The starting design is a 121-residue nanobody modelled against an EthD domain-containing protein from Acuticoccus. All structures and binding changes described here are computed predictions, not experimental observations.

Target: MITRIGLFDGTIRPGREAAFYAYVWETMLPVWQAFPGLRELDVLTGDSPELGKAYPLVTSFRFDDRAALEAALASPERQTSLEKTRGLLEMFDGRVMHQVLAPLSRP

Starting design: QVQLVESGGGLVQAGGSLRLSCAASGFTEGIVVMAWYRQAPGKEREWVAAINTGDDSTRYADSVKGRFTISRDNAKNTVYLQMNSLKPEDTAVYYCNVMKSVSPFKWVAYWGQGTQVTVSA

Folding the sequences together gives this model.
């Protein structure tokens, strides 16, 4: 299993919180749910941070292997996600960081 | 929790047609996408077609556009793949796939066991 996490590192612009999350539900989720090869999708918000600040949105996309992930990243669904994310980022001050994670391997 | 059973595969001559079915049973609430994938021997599994359960919008891989049609029956939680003008290159095991909400924040894919489609020249 390969995981790609997304972290929205920043703040939702004042007064835009409801619109931001409505956009995630109505515009982003239909696209994300349709990614080819996707095994699991988690879409979460920050709650009580132990250190630093809570992230307003955290996503986790899981795939069988790196080839499945690369196919999803090359897909029309991924291109649509990039386009739609621009609308989401108009309500957000910050950046989206991504990290690809692999299982811890034994030597 | 959700179980998927494909049917309708078989042997067909090039130019022929087949209709695949996939019945979803068990905990079928929250299915948001239904899809077909295929895998030929020695090749990676490839996406073929998908249908969104909210608005019934459909999408197809370029290799099957105009020949295959995905549809579903809301009342029976069943998705279909009508395959026309079949080619030997369409020979594969065809897998049903659904994306299902399992909590307010999590969606999980479920897979069937597959049905063999063989297209002879």
């Amino acid at each position: 299993m390969i995981t790609r996490i997304g972290l929205f590192d920043g703040t939702i612009r004042p007064g835009r919180e409801a619109a931001f999350y409505a956009y995630v539900w109505e515009t982003m989720l239909p696209v994300w749910q349709a990614f080819p090869g996707l095994r699991e999708l988690d879409v979460l918000t920050g709650d009580s941070p132990e250190l630093g600040k809570a992230y307003p949105l955290v996503t986790s996309f899981r795939f069988d292997d790196r080839a499945a992930l690369e196919a999803a990243l090359a897909s029309p669904e991924r291109q649509t996600s990039l386009e739609k994310t621009r609308g989401l980022l108009e309500m957000f001050d910050g950046r989206v960081m991504h990290q690809v994670l692999a299982p811890l391997s034994r030597p | 929790q959700v179980q998927l059973v494909e049917s309708g595969g078989g042997l067909v001559q090039a130019g022929g047609s087949l209709r695949l079915s996939c019945a979803a049973s068990g905990f079928t609430e929250g299915i948001v996408v239904m899809a077909w994938y295929r895998q030929a021997p020695g090749k990676e599994r490839e996406w073929v077609a998908a249908i969104n359960t909210g608005d019934d919008s459909t999408r197809y891989a370029d290799s099957v556009k105009g020949r295959f049609t995905i549809s579903r029956d809301n009342a029976k939680n069943t998705v279909y793949l009508q395959m026309n003008s079949l080619k030997p290159e369409d020979t594969a095991v065809y897998y049903c796939n659904v994306m299902k909400s399992v909590s307010p924040f999590k969606w999980v894919a479920y897979w069937g066991q597959g049905t063999q489609v063989t297209v002879s020249a």

Residues are numbered sequentially along each chain, not by an antibody scheme. The binder's CDR3 lies along a target strand, where F105, W107 and A109 make backbone hydrogen bonds to target V43, L41 and R39, respectively. Between them, binder K106 forms salt bridges with target E40 and D42, and binder V108 rests against E40.

Around this strand, CDR1 meets the target helix at Q33 and A34, while R59 in CDR2 pairs with target E77. Framework residues W47 and Y37 reach the target loop at P36 and G37. Each candidate makes substitutions in the incumbent, the best binder design so far, and is judged against it.

## Candidate 1: P104V

According to the prediction, P104V makes the binder far worse at holding the target. P104 in CDR3 only grazes target W25, yet with valine the binder has no reliable placement. So light a contact does not explain the loss; proline's restricted backbone may help shape the loop.

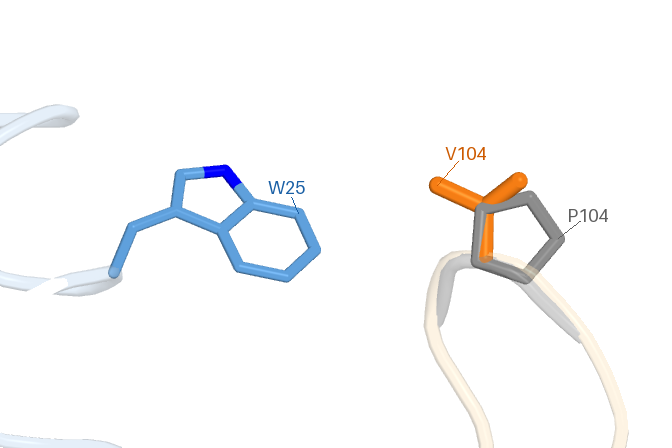
P104V beside target W25, with the old side chain in gray, the new one in orange and target residues in blue. Each close-up shows one of several predicted models, with close polar atoms joined by dashes; only those that persist from model to model count as bonds in the text.

## Candidate 2: K106V

The way I see it, K106V is a large loss for predicted binding. Valine is short and uncharged, so it cannot replace this CDR3 lysine's salt bridges to target E40 and D42. The resulting pose is uncertain, but lost charge pairing is a likely cause.

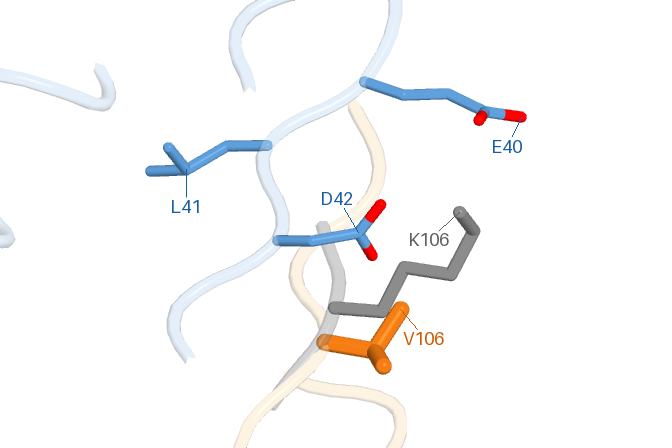
K106V with target E40, L41 and D42.

## Candidate 3: W107F

Note: W107F is expected to weaken the complex with the target severely. W107 in CDR3 nestles among target W25, L29, Q33, L41 and V43, a largely nonpolar patch spanning helix and strand. Phenylalanine yields no dependable pose, which suggests that a smaller aromatic ring cannot cover the patch adequately.

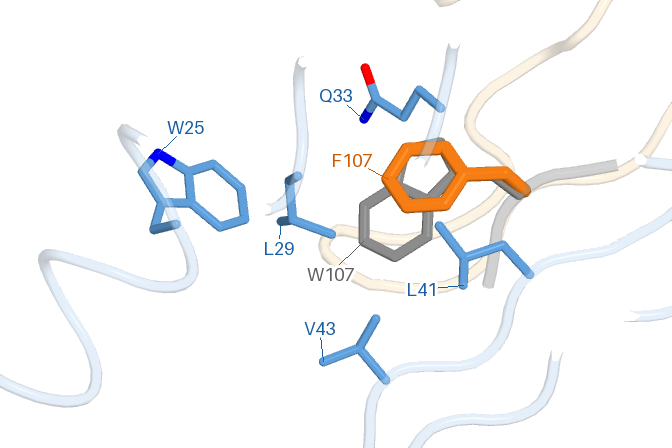
W107F with target W25, L29, Q33, L41 and V43.

## Candidate 4: K106W

According to the prediction, K106W leaves the binder much worse at holding the target. Tryptophan offers a broad surface but no positive charge for target E40 and D42, and the binder's placement becomes unclear. Bulk seems no substitute for the salt bridges.

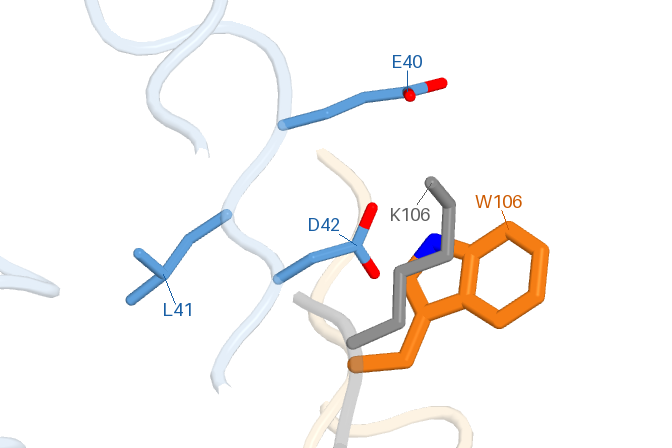
K106W with target E40, L41 and D42.

## Candidate 5: R59Y+F105W

As I see it, R59Y+F105W is close to a non-event for predicted binding, and the incumbent stays. In CDR2, Y59 still touches target E77 but gives up the salt bridge. In CDR3, W105 keeps phenylalanine's backbone bond to target V43 and its contact with L44. Both substitutions may be tolerated, or their effects may cancel.

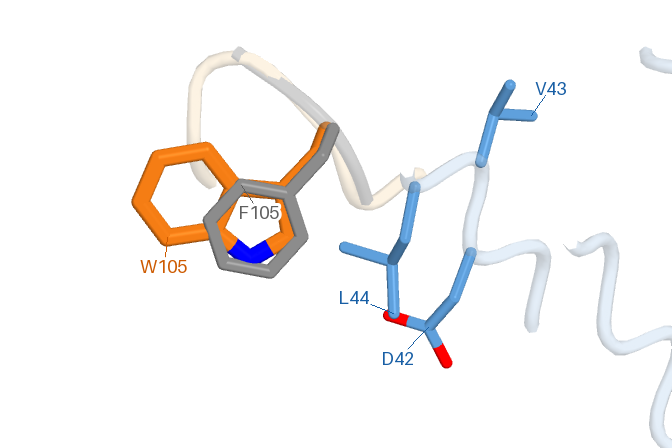
F105W with target D42, V43 and L44.

## Candidate 6: P104Y+V108E

Note: P104Y+V108E is expected to weaken the complex greatly. The pair removes the proline near target W25 and puts an acid where binder V108 touches target E40. No trustworthy pose emerges. Altered loop shape and charge repulsion are both plausible causes, and this candidate cannot separate them.

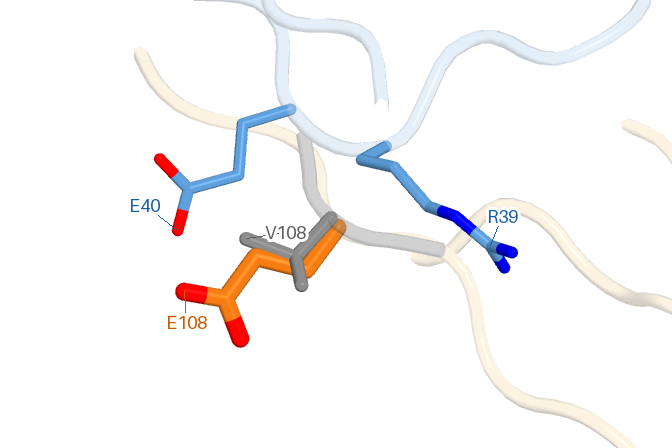
V108E with target R39 and E40.

## Candidate 7: R59E

The prediction is that R59E makes the binder far worse at holding the target. The arginine's salt bridge to E77, on a target helix, is impossible for glutamate, and the pose becomes unreliable. Since the candidate with neutral Y59 holds its ground, repulsion between the acids may matter more than the missing bridge.

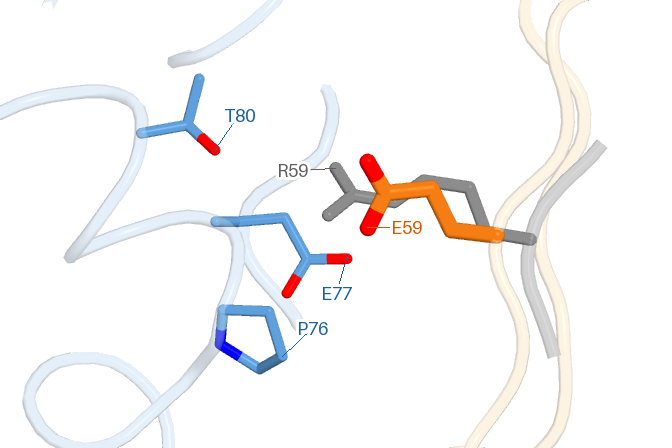
R59E with target P76, E77 and T80.

## Candidate 8: V33Y+M99Y

The way I see it, V33Y+M99Y is a heavy loss for modelled binding. In the incumbent, V33 in CDR1 sits against target Q33 and A34, and M99 in CDR3 against target L38. With the tyrosines, the binder cannot be placed with confidence. Their rings may crowd these sites, though either could be responsible.

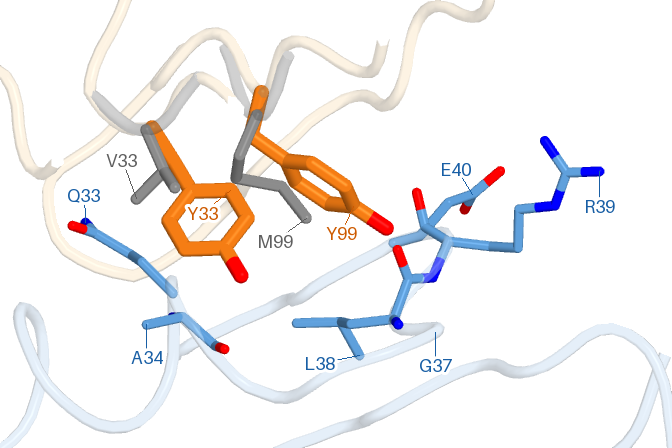
V33Y+M99Y laid onto the earlier design's pose, with target Q33, A34, G37, L38, R39 and E40.

## Candidate 9: F105L

Note: F105L is expected to weaken the complex sharply. Binder F105 leans on target L44 and bonds through its backbone to V43. Leucine could in principle do both, yet it gives no settled pose, so the contacts leave this result unexplained.

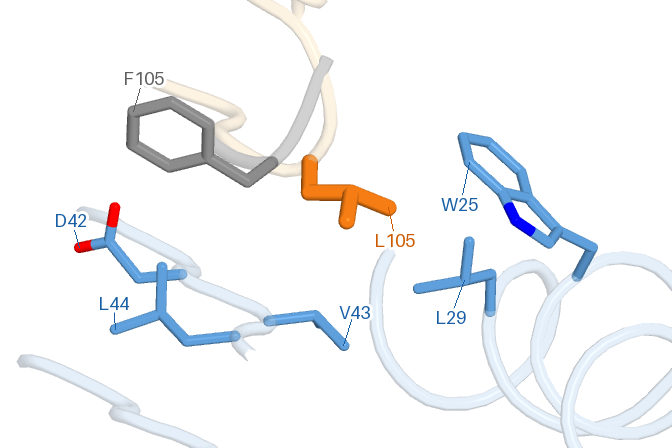
F105L with target W25, L29, D42, V43 and L44.

## Candidate 10: K106M

According to the prediction, K106M makes the binder much worse at holding the target. Methionine roughly matches lysine's length and flexibility but cannot form salt bridges with target E40 and D42, and the pose is again uncertain. This strengthens the inference that the charge is what matters.

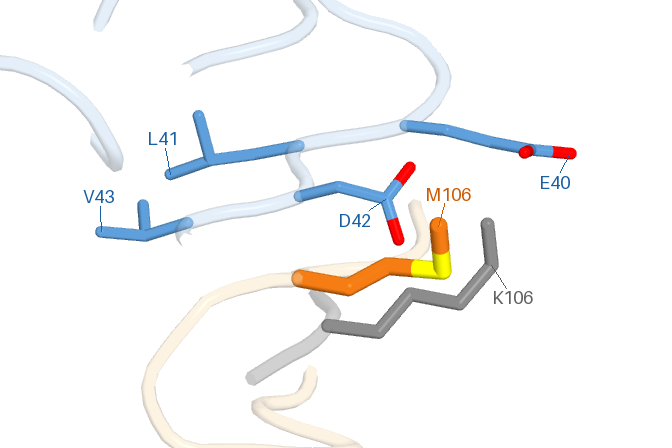
K106M laid onto the earlier design's pose, with target E40, L41, D42 and V43.

## Candidate 11: V108T

To my eye, V108T is a loss for predicted binding, so the starting design remains the incumbent. Threonine keeps the branched shape of the valine lying against target E40 but swaps a methyl for a hydroxyl. That group may be costly to shield from water, although there is no reliable pose to confirm it.

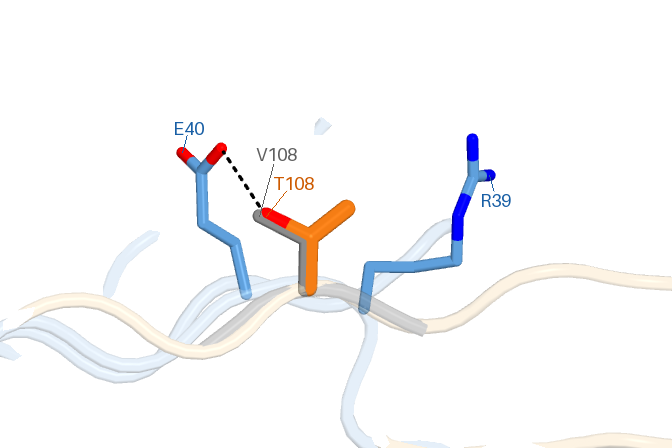
V108T with target R39 and E40.

## Candidate 12: F105G

Note: F105G is expected to strengthen the complex greatly, and this candidate becomes the incumbent. Binder G105 keeps the backbone hydrogen bond to target V43 and gives up the contact with L44, which is evidently dispensable.

A lost contact does not explain a gain. Glycine may let CDR3 adopt backbone angles that suit the target strand better. Size alone is an unlikely explanation, given that leucine fares badly and the candidate with tryptophan changes little.

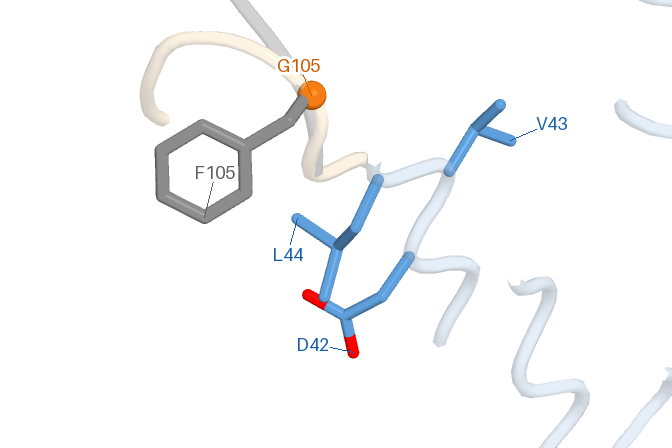
F105G with target D42, V43 and L44.

## Candidate 13: N52S+V108K

According to the prediction, N52S+V108K makes the binder better at holding the target, and both substitutions join F105G in the incumbent. In CDR2, N52 only brushes target P30, and S52 has no consistent contact. Binder K108 lies against target E40 as valine does.

A positive charge near that acid is plausibly helpful, but no salt bridge appears for K108. Neither substitution is tested alone, so the credit stays with the pair.

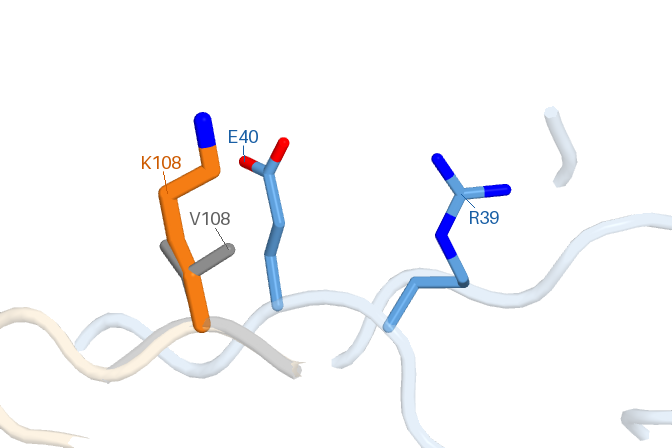
V108K with target R39 and E40.

## Candidate 14: K106T

The way I see it, K106T is a loss for computed binding. Threonine touches target E40 and D42 and hydrogen-bonds to D42, but lysine's salt bridges are gone. A neutral polar contact appears to be only a partial replacement at this acidic site.

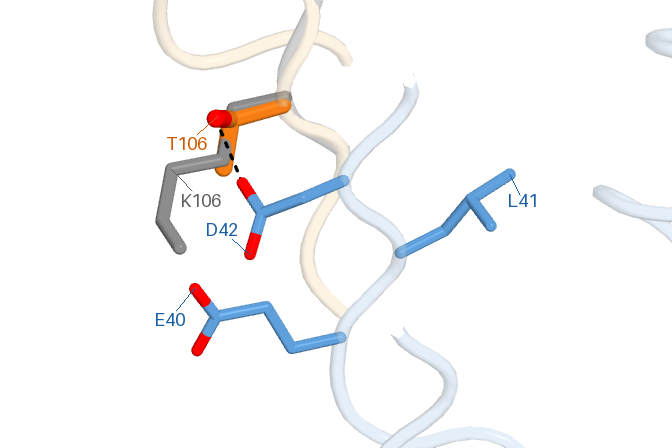
K106T with target E40, L41 and D42.

## Candidate 15: K108Y+A109G

Note: K108Y+A109G is expected to weaken the complex. Binder Y108 still rests on target E40, while G109 keeps the backbone bond to target R39 but loses alanine's packing there. In the framework, Y37 gains a hydrogen bond to R39 and W111 comes into contact with it. These additions apparently fail to offset the lost charge, the lost methyl or a looser backbone.

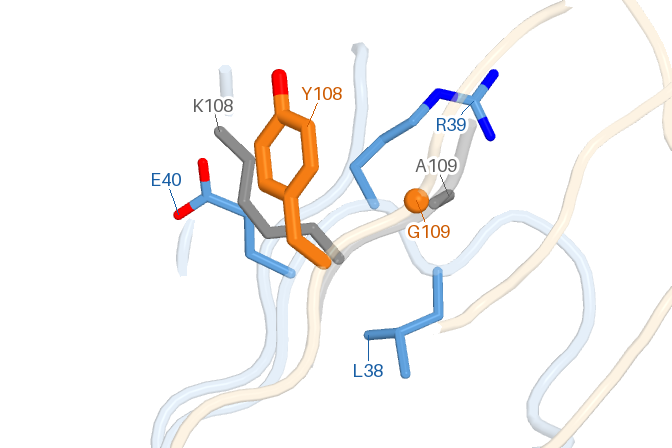
K108Y+A109G with target L38, R39 and E40.

## Candidate 16: R59K+G105A

The prediction is that R59K+G105A makes the binder worse at holding the target. Binder K59 scarcely reaches target E77, losing the salt bridge. Binder A105 keeps its backbone bond to target V43 and adds packing there, and W107 regains contact with target W25. The cost may lie in the lost bridge, in reduced backbone freedom at 105, or in both.

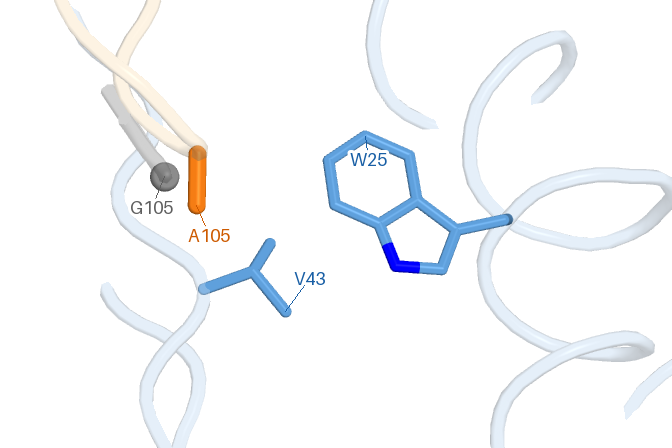
G105A with target W25 and V43.

## Candidate 17: R59K+W107T

As I read it, R59K+W107T is a loss for predicted binding. Here binder K59 does keep the salt bridge to target E77. Binder T107 retains the backbone bond to target L41 and the contact with Q33, to which it also hydrogen-bonds, but no longer packs against L29, L41 or V43. That lost nonpolar coverage is the likelier cause, though R59K may contribute.

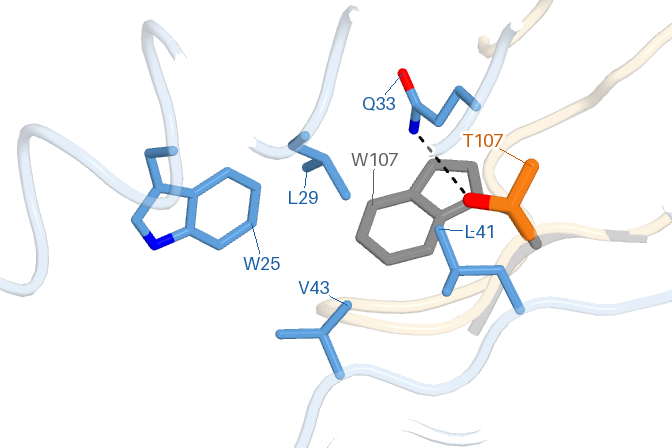
W107T with target W25, L29, Q33, L41 and V43.

## Candidate 18: W107L+A109I

Note: W107L+A109I is expected to weaken the complex severely. Leucine offers less surface than tryptophan to target L29, Q33, L41 and V43, while isoleucine adds branched bulk where alanine meets target R39. No credible pose results, so underfilling one site and crowding the other remain possibilities only.

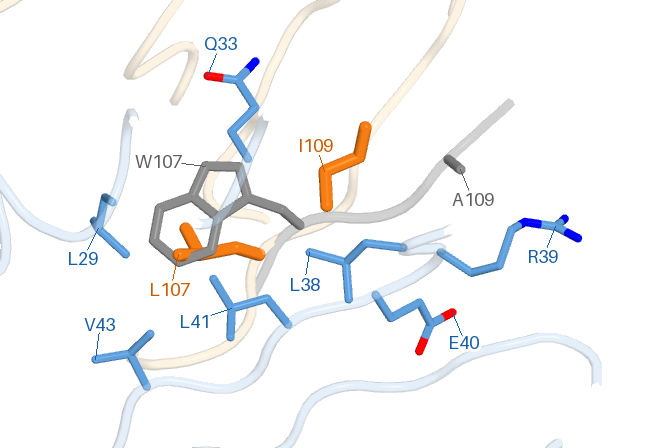
W107L+A109I with target L29, Q33, L38, R39, E40, L41 and V43.

## The final design

The best design overall is candidate 13: QVQLVESGGGLVQAGGSLRLSCAASGFTEGIVVMAWYRQAPGKEREWVAAISTGDDSTRYADSVKGRFTISRDNAKNTVYLQMNSLKPEDTAVYYCNVMKSVSPGKWKAYWGQGTQVTVSA

It carries N52S+F105G+V108K, has a confidently modelled interface and is predicted to bind far better than the starting design.

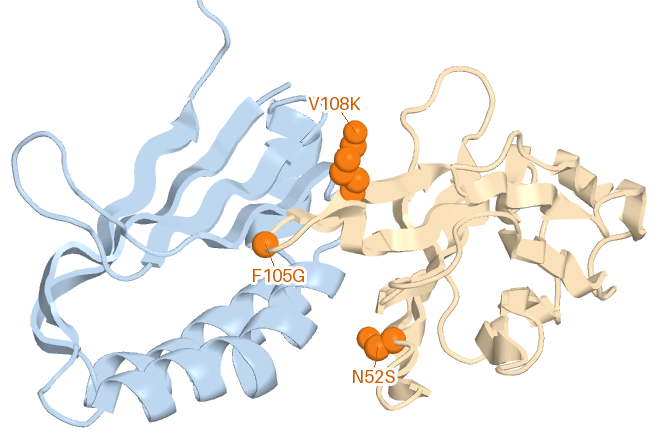
The whole final complex, with the target in pale blue, the binder in pale orange and the side chains that differ from the start as orange spheres.

## What this target wants from a binder

The predictions favor a CDR3 that pairs with the target strand, with backbone bonds from binder positions 105, 107 and 109 to target V43, L41 and R39. The clearest side-chain preferences are tryptophan at 107, covering target L29, Q33, L41 and V43, and lysine at 106, pairing with target E40 and D42. Glycine is the favored residue at 105, and proline is worth keeping at 104, both perhaps for loop shape.

Lysine at binder 108 is favored in company with serine at 52. The evidence for keeping binder A109, V33 and M99 also comes only from paired substitutions. Arginine at binder 59 suits target E77, although its salt bridge may not be essential. Binder V32, Y37 and W47 contact target Q33, G37 and P36 but remain untested.

The predictions argue against neutral residues at binder 106, smaller ones at 107, leucine at 105, threonine at 108 and tyrosines at 33 and 99 together. They also disfavor an acid at 59, and possibly at 108, where it would face a target glutamate.